# Mutating a minibinder against a Wadjet JetD domain protein

Target, a JetD domain-containing protein of the Wadjet anti-phage system from Micrococcaceae: MSCGSEGRLIGKGGKTPASFPWIRDAPVLVYWGDMDCDGYEILDGYRADFGRDIESILMGPEAYEAYEVFGTELDQTGRVLQPGKPRPVETLRAEERMVYLRLLDPQHTGHRRVEQERIPLARALEKVELVRRRLDRCEIFGP

Starting design, a 64-residue minibinder: MEEEELLKALRKALKFKKKKRKSYRPGGIFIFLDDDEIEVYAFADKRSNKKFSNLDSEFKIRLQ

Backbone model:
Amino acid sequence: MSCGSEGRLIGKGGKTPASFPWIRDAPVLVYWGDMDCDGYEILDGYRADFGRDIESILMGPEAYEAYEVFGTELDQTGRVLQPGKPRPVETLRAEERMVYLRLLDPQHTGHRRVEQERIPLARALEKVELVRRRLDRCEIFGP
Amino acid sequence: MEEEELLKALRKALKFKKKKRKSYRPGGIFIFLDDDEIEVYAFADKRSNKKFSNLDSEFKIRLQ
């Protein structure tokens, strides 16, 4: 068995992921972002920009319930996170939208930001493998 | 095994995001699944713009 590794510097400033053909045209895209209002709006933006399906990991209600206790109340400037203004987020799946709406609810009592760094990487690895296995099953499901 | 290389790639991506949180609103981590290839990318954007304009790549893992 051989295993290769190759870094690709995509660059900084002015470009979105959809502007790179090997990203845009990848057979499957998996996204993992912060569980905060911005994170879901960003995912929605990527789906809109790509015009295609993108799998998310660790951004559903199960992950929020499991990791909310490790979330934060303050933004990067030390101010209390606010619910923010709702955005249309039309590309979110039902499970992603459930968390987004909870974070926007003024009466929500849980933390409004769970940063990816607060989640064990082993969990992210597990979710990626689950997505991969699910896709393998779908690939054998013909017309 | 690819698990260790993927774990290393994810760790590097999160380190990039943590560093960028001071000046940018980091986007997230994309993982690209291909028949024989897994690629991990981390993105960052300036805080005044929710549309992502910064992109940096840390690692590409090829499975065989």
């Amino acid at each position: 068995m051989s295993c290769g590794s190759e870094g690709r510097l995509i660059g900084k400033g002015g470009k979105t992921p959809a502007s790179f053909p090997w990203i845009r045209d990848a057979p499957v895209l998996v996204y993992w972002g912060d569980m905060d209002c911005d994170g879901y709006e960003i995912l929605d933006g990527y789906r809109a920009d790509f015009g295609r399906d993108i799998e998310s990991i660790l951004m559903g209600p199960e992950a929020y319930e499991a990791y909310e206790v490790f979330g934060t109340e303050l933004d990067q400037t030390g101010r209390v996170l606010q619910p923010g203004k709702p955005r249309p987020v039309e590309t979110l799946r039902a499970e992603e939208r459930m968390v987004y709406l909870r974070l926007l609810d003024p009466q929500h009592t849980g933390h409004r930001r769970v940063e990816q760094e607060r989640i064990p990487l082993a969990r992210a690895l597990e979710k990626v493998e689950l997505v991969r296995r699910r896709l393998d099953r779908c690939e054998i499901f013909g017309p | 095994m690819e698990e260790e290389e993927l774990l290393k790639a994810l760790r590097k991506a999160l380190k990039f995001k943590k560093k960028k949180r001071k000046s940018y609103r980091p986007g997230g981590i994309f993982i690209f699944l291909d028949d024989d290839e897994i690629e991990v990318y981390a993105f960052a954007d300036k805080r005044s713009n929710k549309k992502f304009s910064n992109l940096d790549s840390e690692f590409k893992i090829r499975l065989q």

At the start, the binder's first strand paired through its backbone with the target strand running from Val28 to Trp32. Leucines on the binder's first helix covered target Trp32, Leu121, Leu125 and Val128, while basic side chains reached target Asp34, Asp38, Glu115 and Glu117. Across the paired strands, binder aromatics met a hydrophobic patch including target Pro17, Tyr31, Tyr46 and Phe50.

All structures and changes in binding described here were computed, and none was measured. Each round mutated the parent, the best design up to that point, and was compared with it.

## Round 1: Phe32Ala

Binder Phe32, in the first strand, rested against target Ala26. Trimming it to alanine was predicted to strengthen binding, and this design became the parent. Ala32 only grazed target Ala26, Val28 and Leu29, but binder Tyr41 now packed against target Trp22, and binder Phe43 against target Phe20 and Ile23. Removing the ring probably let this part of the target settle against the binder's second strand.

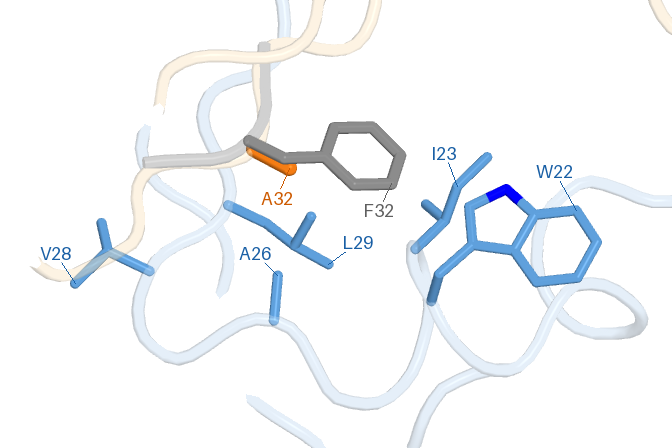
Phe32Ala with target Trp22, Ile23, Ala26, Val28 and Leu29; in close-ups the old side chain is gray, the new one orange and the target's residues blue. Each close-up shows one of several predicted models, with close polar atoms joined by dashes; the text follows the consensus of the predictions, so the two can differ.

## Round 2: Glu3Phe

Glu3, near the start of the binder's first helix, brushed target Leu125 and Glu129. Phenylalanine left predicted binding about the same, so the parent stayed. The ring only skimmed target Leu125, and probably sat too far out to bury much surface.

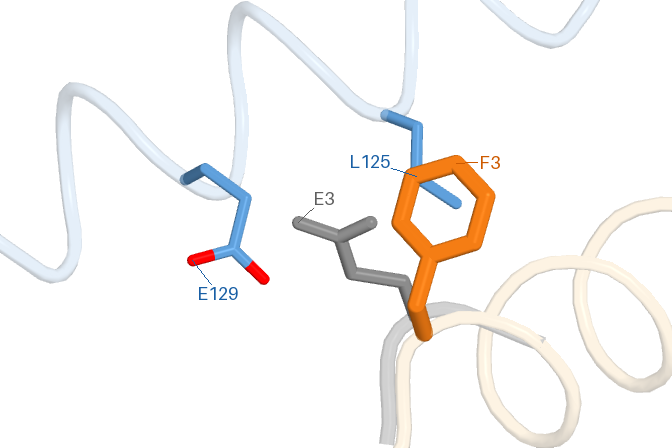
Glu3Phe beside target Leu125 and Glu129.

## Round 3: Leu55Val

Binder Leu55, in a loop, lay against target Phe20. Valine was predicted to make little difference and was set aside. The shorter side chain merely approached target Gly13 and Gly14, suggesting that the leucine's contact had been dispensable.

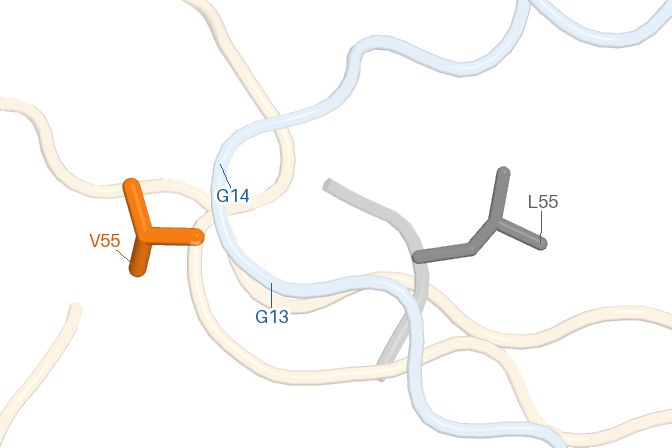
Leu55Val near target Gly13 and Gly14, with the old binder laid onto the new pose.

## Round 4: Arg47Gln

Arg47, in the binder's second helix, made only glancing contact with target Gln76. With glutamine, predicted binding was essentially unchanged, and the parent was kept. Gln47 found no lasting partner, although the binder moved and its Arg25 formed a salt bridge with target Asp38. The charge at position 47 seemed to contribute little.

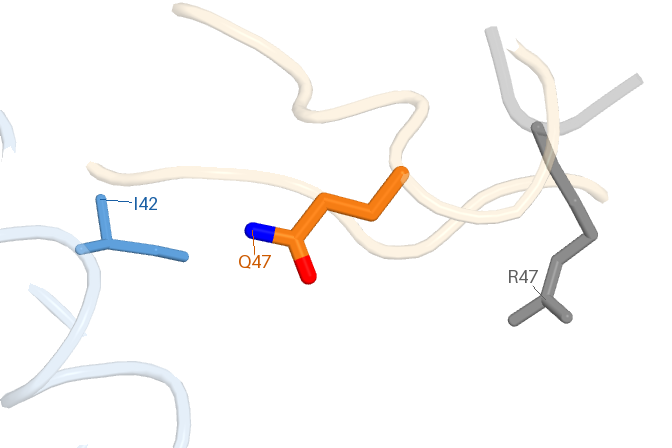
Arg47Gln and target Ile42, with the old binder superimposed on the new pose.

## Round 5: Phe52Pro

Binder Phe52, in the loop after the second helix, just reached target Lys12. Proline was predicted neither to improve nor to impair binding and was not adopted. The binder repositioned, leaving Pro52 lightly touching target Gly45 and Asp49. Binder Arg21 lost its salt bridges to target Asp34 and Glu115, while binder Arg25 gained one to target Asp38. The ring had apparently been doing little in this parent.

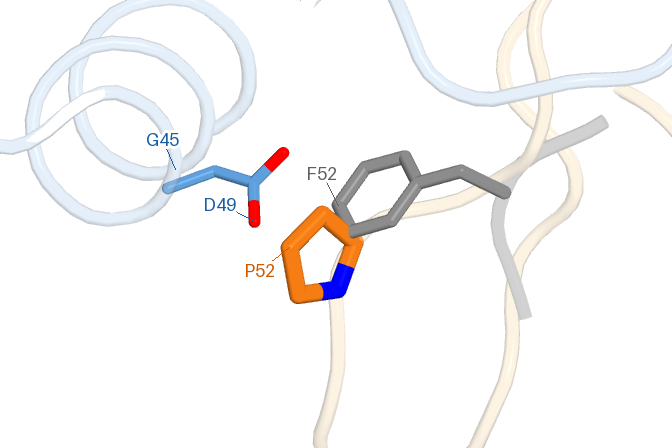
Phe52Pro near target Gly45 and Asp49, with the old binder laid onto the new pose.

## Round 6: Arg47Asn

Binder Arg47, still grazing target Gln76, was changed to asparagine. Predicted binding held level, and the parent stood. Asn47 made no steady contact, again suggesting a peripheral position. New packing of binder Phe52 against target Ile42, and of binder Leu55 against target Lys15 and Thr16, brought no evident benefit.

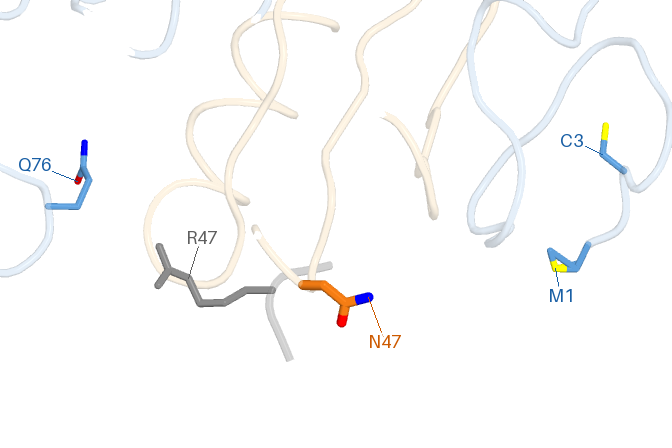
Arg47Asn with target Met1, Cys3 and Gln76.

## Round 7: Glu58Arg

Glu58, in the binder's third strand, hydrogen-bonded to target Trp22. Reversing its charge had no clear effect on predicted binding, so the mutation was dropped. Arg58 had no persistent target contact, implying that the hydrogen bond had been worth little, as is common where water can compete.

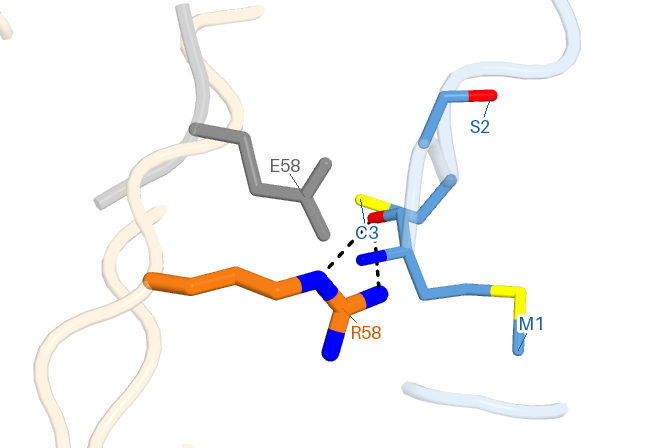
Glu58Arg with target Met1, Ser2 and Cys3, the old binder overlaid on the new pose.

## Round 8: Leu14Trp

Leu14, on the binder's first helix, nestled against target Trp32, Gln116, Glu117 and Leu121. Tryptophan was predicted to bind about as well, and leucine was retained. Trp14 packed against target Glu117 and Leu121 and hydrogen-bonded to the Glu117 backbone, but gave up target Trp32 and Gln116. The gains and losses may have cancelled.

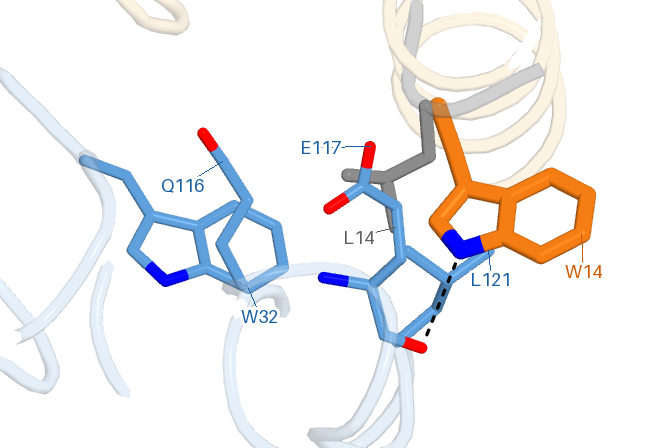
Leu14Trp among target Trp32, Gln116, Glu117 and Leu121.

## Round 9: Lys17Arg/Arg21Leu/Leu33Ile/Lys50Met

Binder Lys17, in the first helix, bonded to target Asp34 and Gln116, and binder Arg21, in the following loop, formed salt bridges with target Asp34, Glu115 and Glu117. In the first strand, binder Leu33 lay against target Val28, Val30, Val131 and Arg132. Binder Lys50, in the second helix, had no steady partner.

Together the mutations left predicted binding much as it was, and none was kept. Leu21 lost the salt bridges, but Arg17 added one to target Glu117 and binder Lys18 gained one to target Glu115, which may have compensated. Ile33 kept its backbone hydrogen bond to target Val28 but lost the side-chain packing, and Met50 stayed unengaged.

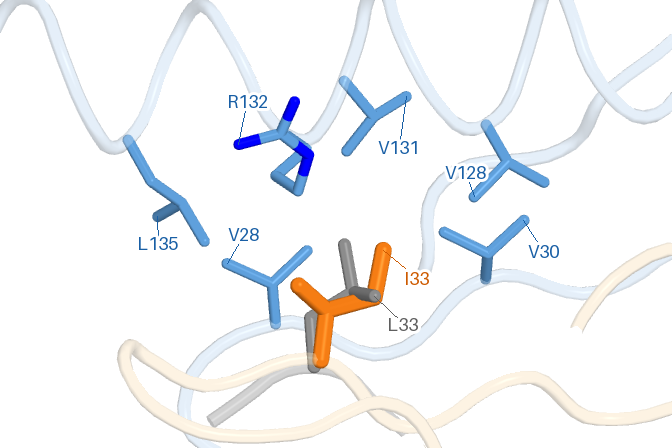
Leu33Ile with target Val28, Val30, Val128, Val131, Arg132 and Leu135.

## Round 10: Arg47Tyr

Tyrosine next replaced binder Arg47 and its faint contact with target Gln76. No real change in binding was predicted, and the parent remained. Like glutamine and asparagine, the ring found no stable contact, so this position probably lay outside the working interface.

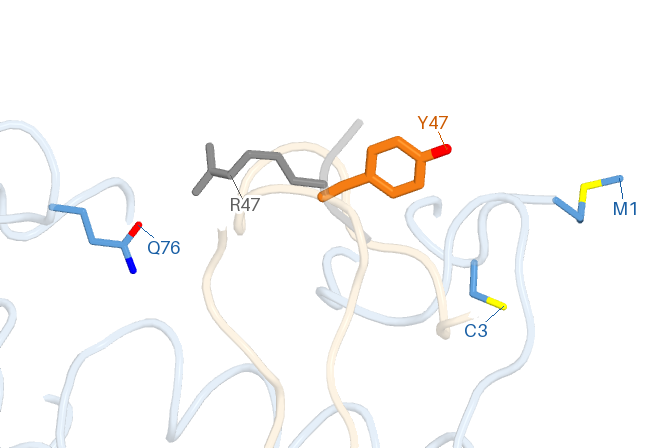
Arg47Tyr with target Met1, Cys3 and Gln76.

## Round 11: Leu6Tyr/Leu10Tyr/Glu39Asp/Asp45Met

On the binder's first helix, Leu6 sat against target Leu125 and Val128, and Leu10 lightly touched target Leu121, Ala124 and Leu125. Binder Glu39, in the second strand, grazed target Trp22, while binder Asp45, in a loop, had no regular contact.

The combination was predicted to weaken binding severely and was discarded. The binder could no longer be placed reliably, so no new contacts could be read. Two bulky tyrosines may have crowded the face between the helices, but no single mutation could be blamed.

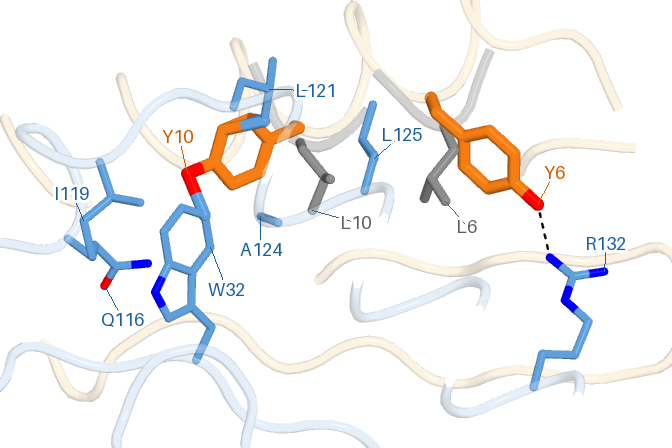
Leu10Tyr and Leu6Tyr with target Trp32, Gln116, Ile119, Leu121, Ala124, Leu125 and Arg132.

## Round 12: Ile29Pro

Ile29, in the binder's first strand, met target Trp32 through both backbone hydrogen bonding and side-chain packing. Proline was predicted to impair binding, and isoleucine stayed. Pro29 retained both kinds of contact, so these did not explain the result. Proline's constrained backbone and missing amide hydrogen may have suited the strand poorly.

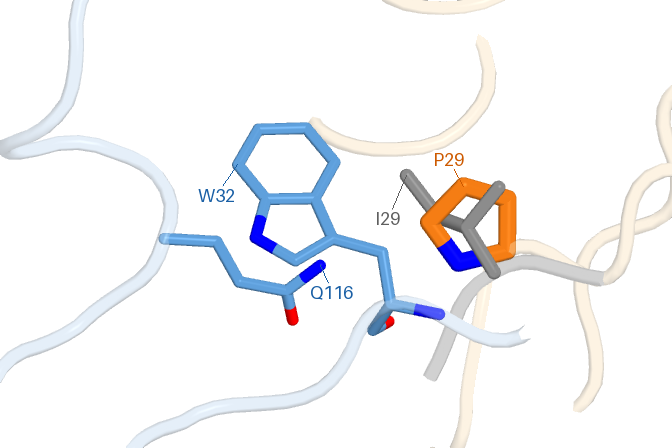
Ile29Pro beside target Trp32 and Gln116.

## Round 13: Phe43Leu

Phe43, in the binder's second strand, contacted target Pro17, Phe20 and Ile23. Predicted binding was similar with leucine, and the parent was unchanged. Leu43 packed against target Tyr46 instead, and binder Phe30 reached target Ile54. The broad hydrophobic patch seemed to accept more than one arrangement.

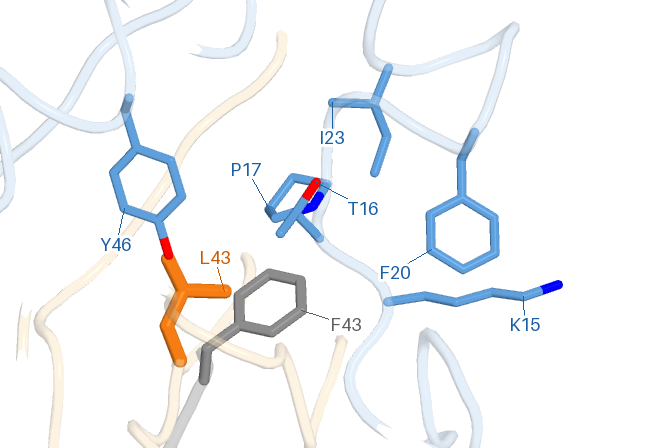
Phe43Leu with target Lys15, Thr16, Pro17, Phe20, Ile23 and Tyr46.

## Round 14: Phe30Leu/Asn49Glu/Leu55Val/Glu58Ile

Binder Phe30, in the first strand, pressed against target Pro17, Ile23, Tyr31, Tyr46 and Phe50. Binder Asn49, in the second helix, had no steady contact, while binder Leu55 lay against target Phe20 and binder Glu58 hydrogen-bonded to target Trp22.

This set was predicted to improve binding and became the new parent. The binder settled differently, with Leu30 against target Ile23, Tyr31 and Phe50, and Glu49 against target Tyr46. Val55 and Ile58 only skimmed the region around target Leu9, and binder Arg25 gained salt bridges to target Asp34 and Asp36. A smaller residue at position 30 may have allowed a better fit, but the credit could not be assigned. Only Leu55Val had been tried alone, with no clear effect.

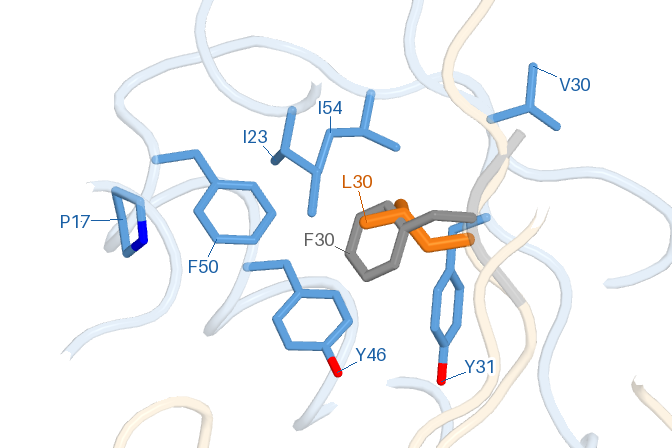
Phe30Leu with target Pro17, Ile23, Val30, Tyr31, Tyr46, Phe50 and Ile54.

## Round 15: Tyr41Phe

Tyr41, in the binder's second strand, leaned against target Ile23. Removing its hydroxyl was predicted to weaken binding, so tyrosine was kept. Phe41 actually touched more of the target, adding Ile10 and Trp22, but binder Arg25 lost its salt bridges to target Asp34 and Asp36. That distant loss may have mattered, though the local contacts did not explain why the hydroxyl was favored.

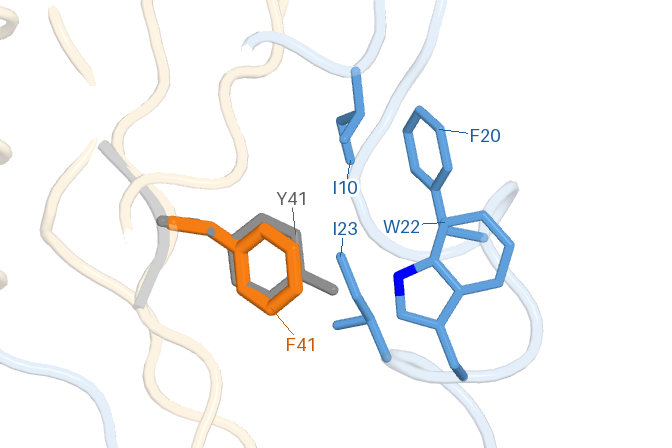
Tyr41Phe with target Ile10, Phe20, Trp22 and Ile23.

## Round 16: Phe52Pro

In the current parent, binder Phe52 packed against target Thr16 and Tyr46. Proline here was predicted to impair binding and was rejected. Pro52 held no target contact, the binder shifted, and its Arg25 lost the salt bridges to target Asp34 and Asp36. The same mutation had been neutral in round 5, probably because the ring had then been scarcely engaged.

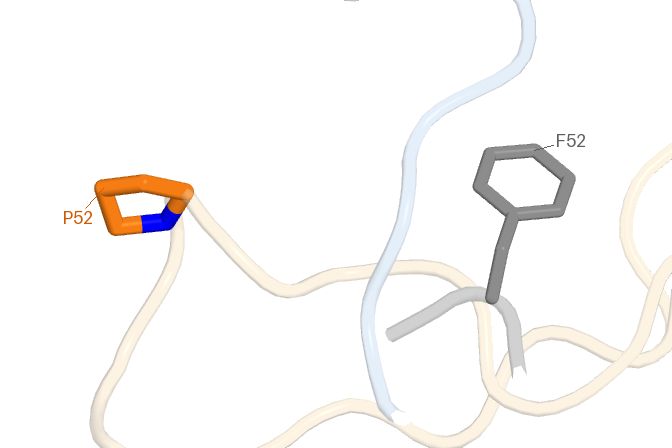
Phe52Pro, with the old binder laid onto the new pose and no target residue close enough to be drawn.

## Round 17: Gly28Thr

Gly28, at the start of the binder's first strand, lay loosely beside target Tyr31, Trp32, Gly33 and Gln116. Threonine was predicted to strengthen binding and was carried forward. Thr28 packed against target Tyr31 and Tyr46. Binder Lys17 gained a salt bridge to target Glu117, and binder Arg25 traded target Asp36 for Glu115 and Glu117. Threonine probably filled space that glycine had left empty, and its β-branched shape may have steadied the strand.

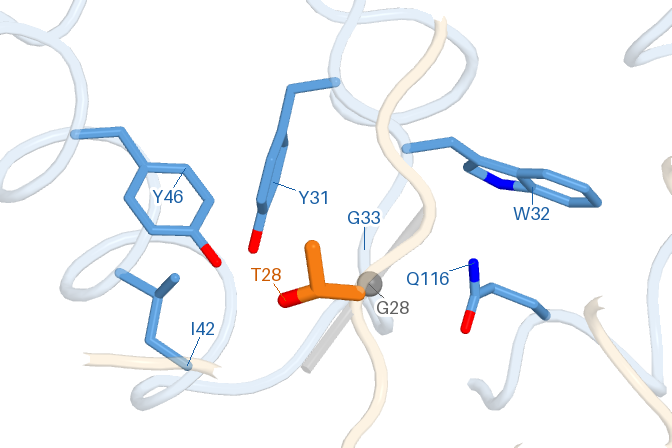
Gly28Thr with target Tyr31, Trp32, Gly33, Ile42, Tyr46 and Gln116.

## The resulting design

The best design overall came from round 17: MEEEELLKALRKALKFKKKKRKSYRPGTILIALDDDEIEVYAFADKRSEKKFSNVDSIFKIRLQ

It carried Gly28Thr/Phe30Leu/Phe32Ala/Asn49Glu/Leu55Val/Glu58Ile. Its interface was modelled with confidence, and it was predicted to bind far more strongly than the starting design.

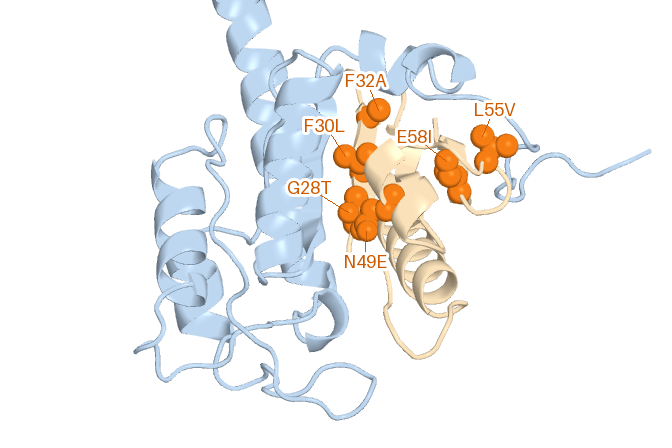
The whole final complex, with the target pale blue, the binder pale orange and the side chains that differ from the start as orange spheres.

## What this target wants from a binder

The predictions favor a strand that extends the target's sheet, with binder Ile29, Ile31 and Leu33 pairing with target Trp32, Val30 and Val28. On its other face they favor modest side chains: threonine at 28 against target Tyr31 and Tyr46, and alanine at 32 beside target Trp22. Leucine at 30 fits this pattern, though it was never tested alone.

Around that strand, the favored design keeps binder Tyr41 against target Phe20 and Ile23, and binder Phe52 against target Ile23, Tyr46 and Phe50. Binder leucines 6, 7 and 14 cover the target helix bearing Leu121, Leu125 and Val128, and basic residues at 17 and 25 meet the acidic patch at target Glu115 and Glu117. Binder positions 3, 47, 55 and 58 appear tolerant.

The predictions argue against proline at binder position 29, phenylalanine at 32 or 41, and proline at 52 once the ring there is engaged. Tyrosines at both 6 and 10 also call for caution, although their apparent cost came with two other mutations.